The FecR protein domain-containing protein from Candidatus Lambdaproteobacteria poses a problem of mixed chemistry. The site considered here is built from strands and loops in which aliphatic side chains lie among polar and charged ones, so a binder must cover nonpolar surface while compensating the polar groups it takes out of water.

The target sequence, which may be a single domain of the protein, is: MRQLLTAFFGLVVTAQSVFAAPKIATLVLLDPVVQVIRSGKVLDIHKQETEIFGSDRIETGPEGKAKLAFENGDVVYLGPNSAVDLSAEQGKEAMKIDLNLTGKLRALVNRRPDRSFQVRTVNAVVGVKGTDFVVEEAASQTRVATFNGLVALASAQNGQSVDVPAGKQGAISPSGEVMPLTEIAGDILSGVEIAGKKLSIEEAAGSKVAP

The starting binder is a 126-residue nanobody: QVQLVESGGGLVQAGGSLRLSCAVSGRTSDIRAYGWFRQAPGKEREFVAGINVAVDKTYVADSAKGRFTISRDNAKNSVYLQMDSLKPEDTALYYCAAVRRSTGVYGLRPEDFYYWGQGTQVTVSS

Predicted starting complex, target first:
Amino acid sequence: MRQLLTAFFGLVVTAQSVFAAPKIATLVLLDPVVQVIRSGKVLDIHKQETEIFGSDRIETGPEGKAKLAFENGDVVYLGPNSAVDLSAEQGKEAMKIDLNLTGKLRALVNRRPDRSFQVRTVNAVVGVKGTDFVVEEAASQTRVATFNGLVALASAQNGQSVDVPAGKQGAISPSGEVMPLTEIAGDILSGVEIAGKKLSIEEAAGSKVAP
Amino acid sequence: QVQLVESGGGLVQAGGSLRLSCAVSGRTSDIRAYGWFRQAPGKEREFVAGINVAVDKTYVADSAKGRFTISRDNAKNSVYLQMDSLKPEDTALYYCAAVRRSTGVYGLRPEDFYYWGQGTQVTVSS
């Protein structure tokens, strides 16, 4: 008998002092088929409300619906079959919020001079101040419908742009061409309906609007 | 009622750098885009770089990608073109341009811009 094999070790304790992105929103599940991905991992969501941080990804399934209530009072509704990657940077005067979208969302963005709020799709950049609007990306086409305020719609590919006023819809084709404005399509609200559409916009924004 | 004044042009060796500045004055609150254009003798005016102010997105012509950067300073009402790795074919008169709010589609072609500076000469020697 025999050589002694000595095995070491040893609990390895790693200190994980990682600078975390700030909380930017609260996720409210409107339908349970919703996932949050953080640092490449799917979170185990057991609560109706979940804290959302910069750089989180939210995904909805075929019947999934979610509400993001941002700290600044902005509200985003994410429709079914959709995904959004959040990017948030704390600036000196304002937080810059970018949403990278596949699928459909509706946003109610407060009118604020110190706010940068943008939605990006594969072929478009959508900039807003004080608006209620829908953005939908499907098959590399982007549609934008404006219900209140003014939306800037820019092609990511060729630099063409158009302003989309309230009551109008804009689009960017799969080739990156900005299309002429149209009336709002009847189907644009599908999956992102808010009860009492015209009146509930004020209630859904998360801030009290003076009568 | 927008005025644009370019500066920072001059003579530079190939491989060198220049920074062009565009001082913007007048009614600036409705400006939707700024652009830098250039025109060499006997050639048409061509797009170099642009910025859509409403969505803070920049665009650079293929001939200038990786070498030129457009930027903006809101506090100084100024637009800049940083030009690095300059080549003799970059020799041209460089113009700053702006477009204000529009009811139609606008792009980054010379005909999409209504306000123009007088230009600043850039000469790149070999």

Residues are numbered sequentially along each chain, not by an antibody scheme. Each design makes one change in a binding loop (CDR1, CDR2 or CDR3) of the parent, the best design so far. All structures, and all gains, losses and ties in affinity, are estimated by computation rather than measured.

## Design 1: Asp56Phe

Asp56Phe, in CDR2, increases predicted affinity. The aspartate only grazes target Lys96 and Gln118, whereas the phenylalanine rests against target Ser116 and Gln118, and binder Val55 gains contact with target Ala154. A broad ring probably covers this strand surface better than a short carboxylate. This design becomes the parent.

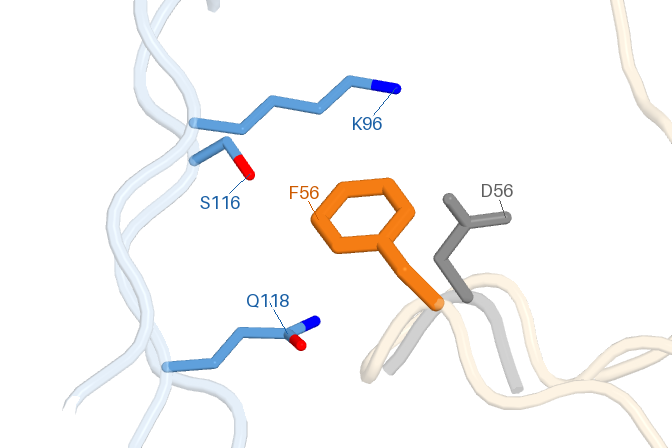
Asp56Phe, with the old side chain in gray, the new one in orange, and target Lys96, Ser116 and Gln118 in blue. The close-ups each come from a single predicted structure, whose polar contacts are dashed; some don't hold up in repeat predictions, and the text doesn't count them.

## Design 2: Tyr59Leu

Predicted affinity decreases sharply with Tyr59Leu in CDR2. The parent's tyrosine lies against target Gly159 and hydrogen bonds to the backbone of target Ser155. The leucine variant cannot be placed reliably on the target, so this design alone cannot distinguish loss of the ring from loss of the hydroxyl. Tyrosine stays.

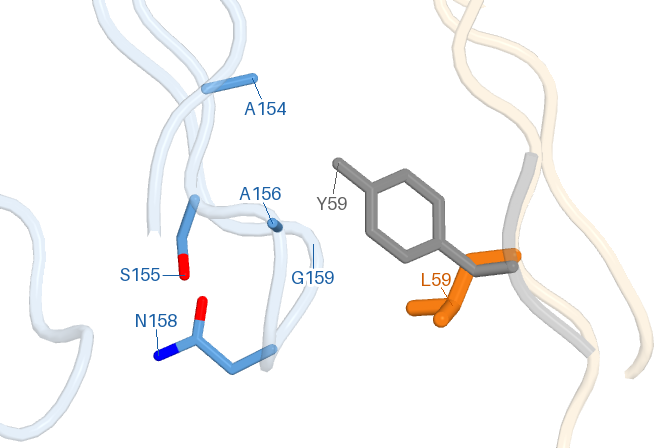
Tyr59Leu beside target Ser155, Ala156 and Gly159.

## Design 3: Gly107Leu

The CDR3 change Gly107Leu greatly decreases predicted affinity and is discarded. The glycine sits just within reach of target Gly159 and Gln160, and no dependable complex emerges with leucine. There may be too little room for a side chain, or the loop may need a backbone conformation that favors glycine.

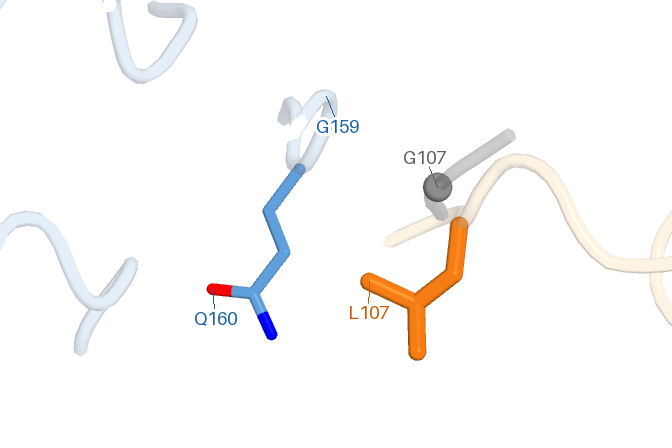
Gly107Leu with target Gly159 and Gln160.

## Design 4: Val105Trp

With Val105Trp, also in CDR3, predicted affinity decreases steeply. Valine nestles against target Gln160, Val162 and Val178, a partly aliphatic patch suited to a compact hydrophobic group. The variant's binding mode is uncertain, but the indole is plausibly too large for this space. The parent keeps valine.

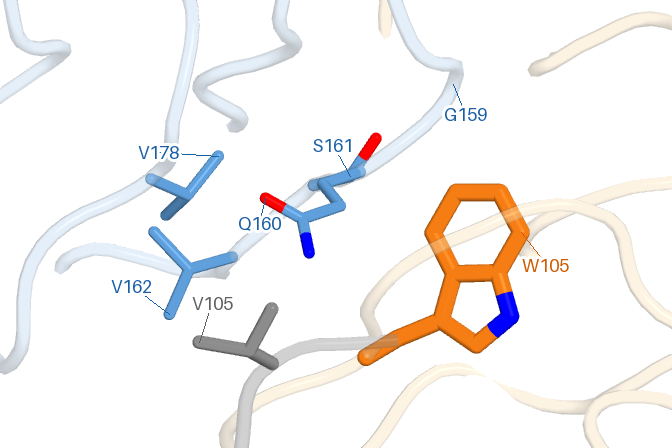
Val105Trp laid onto the parent's pose, near target Gln160, Val162 and Val178.

## Design 5: Tyr59Phe

Tyr59Phe leaves predicted affinity essentially unchanged. Phenylalanine keeps the contact with target Gly159 but gives up the hydrogen bond to target Ser155. Elsewhere, binder Arg32 gains a hydrogen bond to target Ser161 and binder Arg101 and Ser102 engage target Asp163, while binder Lys57 and Tyr106 lose some packing. Read alongside the leucine result, this suggests that the ring matters more than the hydroxyl. The change is not carried forward.

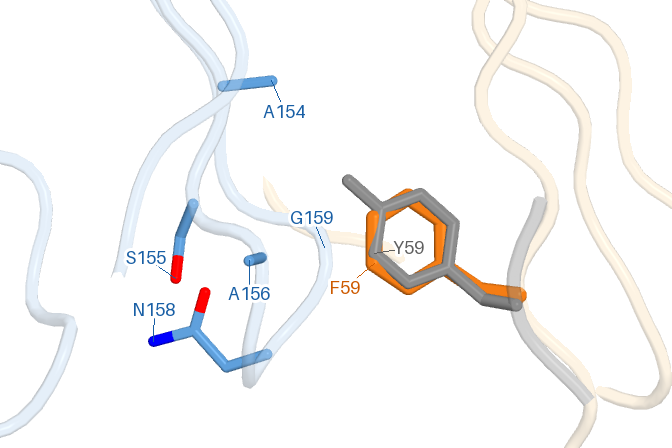
Tyr59Phe beside target Ser155, Ala156 and Gly159.

## Design 6: Asn52Asp

A large increase in predicted affinity follows Asn52Asp in CDR2. Locally, contacts are lost: asparagine hydrogen bonds to target Ser161, whereas aspartate merely brushes target Ala154, and binder Tyr59 loses its bond to target Ser155.

Binder Arg32 in CDR1, however, now lies against target Ala152 and hydrogen bonds to the backbone of target Leu153 and Val162. The benefit may therefore be indirect, with the new negative charge helping to position this arginine. This design becomes the parent.

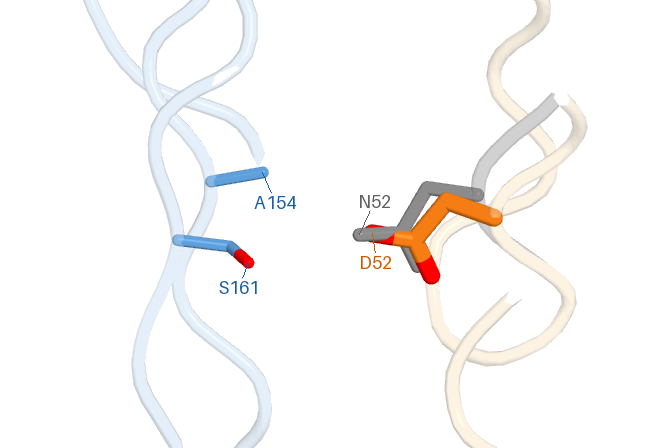
Asn52Asp with target Ala154 and Ser161.

## Design 7: Phe56Trp

Phe56Trp increases predicted affinity. In the current parent, phenylalanine leans only on target Ser116. Tryptophan spreads across target Lys96, Ile97, Asp98, Ser116, Phe117 and Gln118, and makes a backbone hydrogen bond with Gln118. Binder Val55 loses its own bond to that glutamine and its contact with target Ala154, but the indole's coverage of both strands appears to outweigh this. Tryptophan is carried forward.

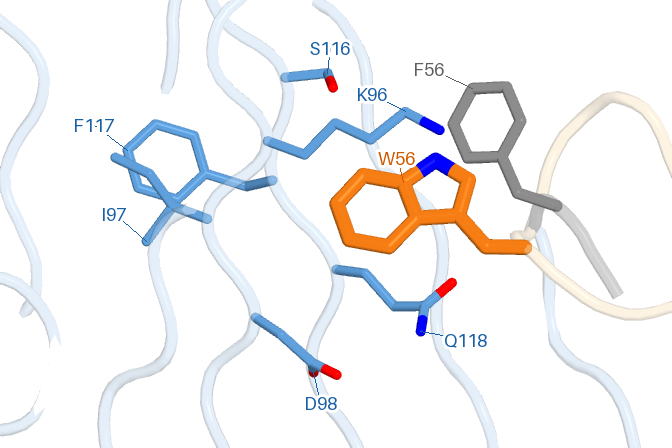
Phe56Trp against target Lys96 to Asp98 and Ser116 to Gln118.

## Design 8: Ala54Ile

Predicted affinity stays about level with Ala54Ile in CDR2. Alanine scarcely reaches target Gly127 and Ala152, while isoleucine settles against both, and binder Trp56 adds a hydrogen bond to target Ser116. The extra contact brings no evident benefit, and the parent keeps alanine.

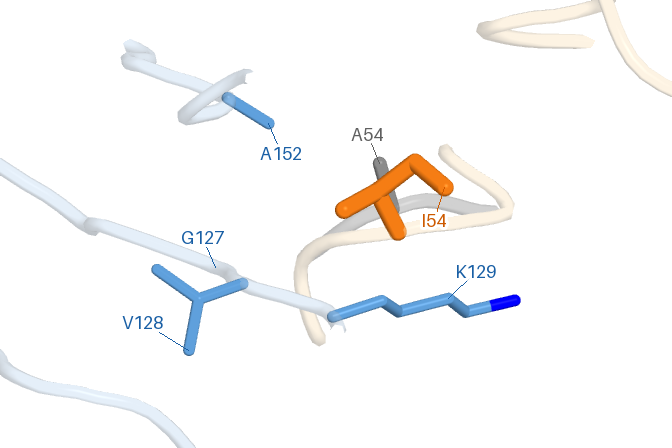
Ala54Ile near target Gly127, Val128, Lys129 and Ala152.

## Design 9: Gly104Ala

Gly104Ala, in CDR3, causes a large decrease in predicted affinity. Glycine makes only glancing contact with target Ser161 and Val162, yet one added methyl group leaves the complex without a trustworthy model. Close approach to the target strand, or the shape of the loop, may require glycine, which is retained.

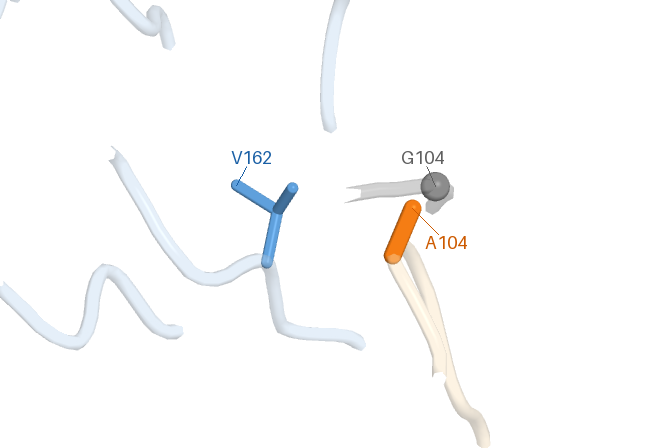
Gly104Ala beside target Val162.

## Design 10: Thr103Met

Predicted affinity decreases greatly with the CDR3 change Thr103Met. Threonine fits against target Pro165 and Leu181, while the methionine variant has no well-defined placement. Although these neighbors are nonpolar, a long, flexible side chain seems a poor substitute for a short, branched one. The parent is kept.

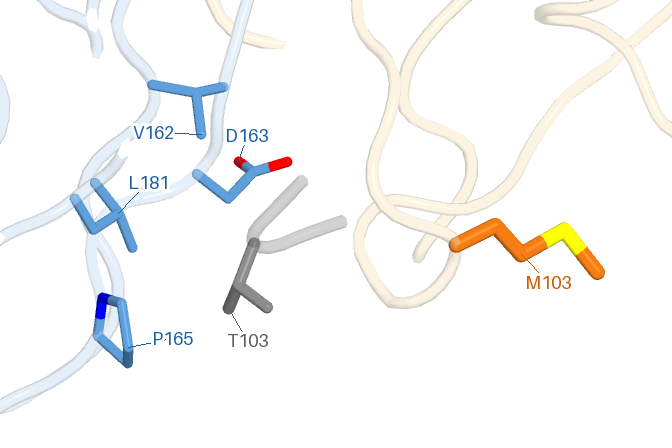
Thr103Met laid onto the parent's pose, near target Pro165 and Leu181.

## Design 11: Ala33Thr

Ala33Thr, in CDR1, sharply decreases predicted affinity and is dropped. Alanine has no persistent contact with the target, and the variant yields no reliable complex, so contacts do not explain the result. One possibility is that the larger residue disturbs the loop carrying binder Arg32.

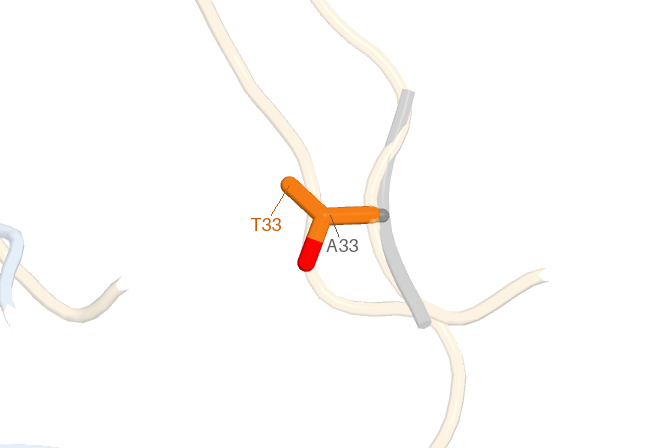
Ala33Thr laid onto the parent's pose, with no target residue close enough to be drawn.

## Design 12: Ser102Thr

Ser102Thr, in CDR3, has little effect on predicted affinity. Both residues make the same backbone hydrogen bonds with target Asp163. An interaction that runs through the main chain would plausibly be indifferent to an added methyl group. Serine remains in the parent.

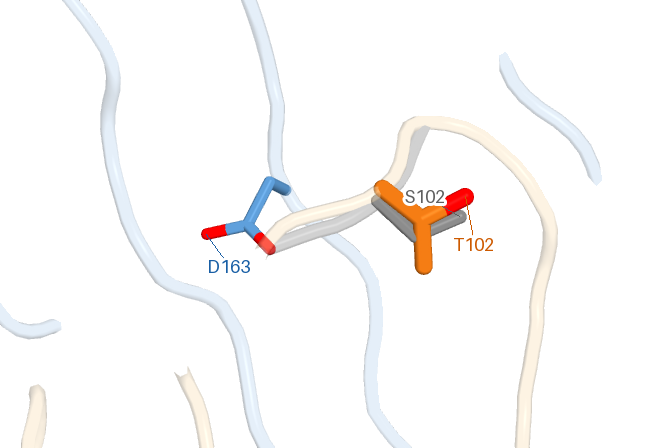
Ser102Thr with target Asp163.

## Design 13: Thr103Tyr

A steep decrease in predicted affinity accompanies Thr103Tyr. Tyrosine still meets target Pro165, but exchanges threonine's contact with target Leu181 for one with target Asp163. As with methionine, the side chain appears too large for the space threonine occupies, and the change is rejected.

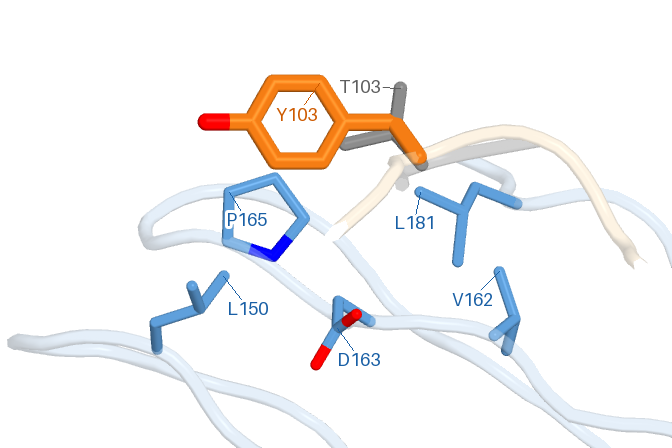
Thr103Tyr among target Leu150, Asp163, Pro165 and Leu181.

## Design 14: Trp56Glu

Trp56Glu decreases predicted affinity. Tryptophan's broad contact across the strands shrinks to a light touch on target Ser116 and Gln118. Binder Val55 recovers its interactions with target Gln118 and Ala154, but this does not compensate. Together with the aspartate and phenylalanine results, this points to a preference for a large aromatic surface, and tryptophan stays.

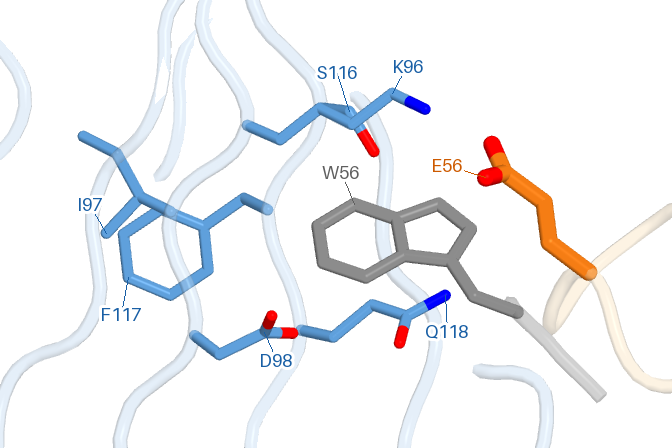
Trp56Glu against target Lys96 to Asp98 and Ser116 to Gln118.

## Design 15: Thr103Asn

With Thr103Asn, predicted affinity decreases. Asparagine contacts target Pro165 and Leu181 as threonine does, so the partners alone do not explain the loss. Its modest size may be why it fares better than methionine or tyrosine, while its amide probably suits these nonpolar neighbors less well than threonine's methyl group. Threonine is retained.

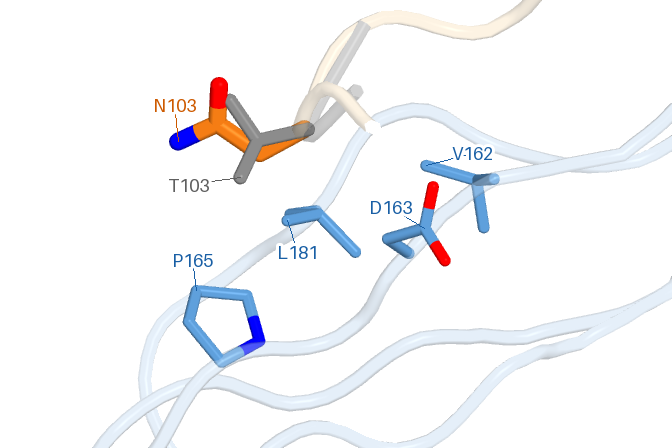
Thr103Asn near target Pro165 and Leu181.

## Design 16: Ala54Thr

Ala54Thr decreases predicted affinity and is not adopted. Like isoleucine, threonine closes onto target Gly127 and Ala152, which alanine hardly reaches. Since the larger, similarly branched isoleucine is tolerated, the likelier cost is a hydroxyl placed in nonpolar surroundings.

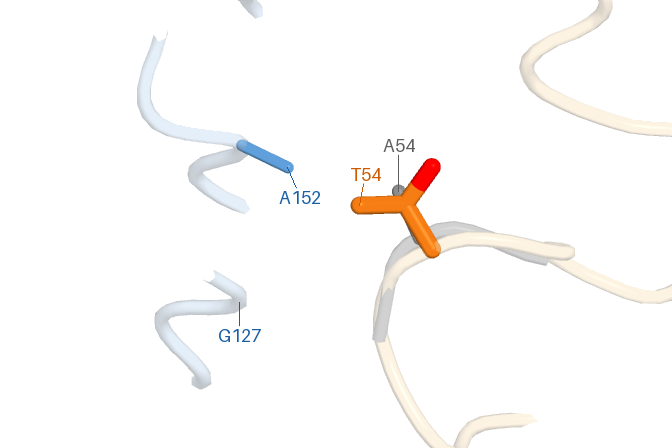
Ala54Thr beside target Gly127 and Ala152.

## The resulting interface

Design 7 is the best overall. It carries Asn52Asp and Asp56Trp, and its predicted affinity is greatly increased over that of the starting nanobody, with a confidently modelled interface.

Its sequence is: QVQLVESGGGLVQAGGSLRLSCAVSGRTSDIRAYGWFRQAPGKEREFVAGIDVAVWKTYVADSAKGRFTISRDNAKNSVYLQMDSLKPEDTALYYCAAVRRSTGVYGLRPEDFYYWGQGTQVTVSS

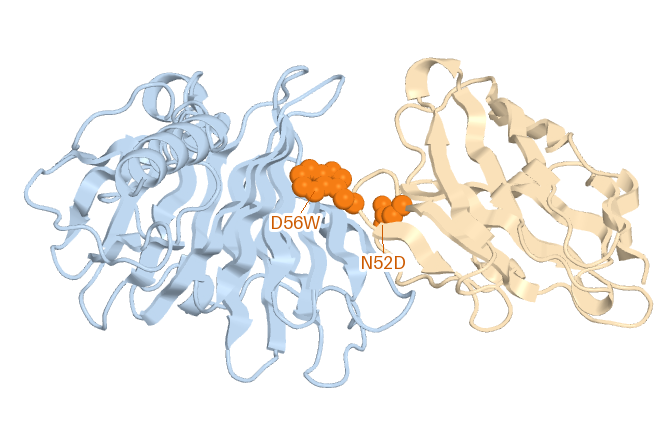
The final complex, with the target in pale blue, the binder in pale orange, and the side chains that differ from the start as orange spheres.

The predictions favor a binder that covers the target strands around Lys96 and Gln118 with a large aromatic residue at position 56, preferably tryptophan. They also favor aspartate at binder position 52, apparently in support of binder Arg32, which hydrogen bonds to the target backbone. Both Arg32 and binder Arg101 form salt bridges with target Asp163, while binder Ser102 and Tyr106 pair backbone to backbone with target Asp163 and Ser161, respectively.

Around this polar core, the modelled binder does best with an aromatic ring at position 59, threonine at 103 and a compact valine at 105. Its Val55, Lys57 and Leu108 add packing, although, like the arginines, they are untested by substitution. Position 102 accepts serine or threonine, and position 54 accepts alanine or isoleucine.

The predictions disfavor acidic residues at binder position 56, leucine at 59, a hydroxyl at 54, an amide at 103, and bulk at 103 or 105. They also argue against enlarging binder Ala33, Gly104 or Gly107, small residues that seem to matter despite making little or no contact with the target.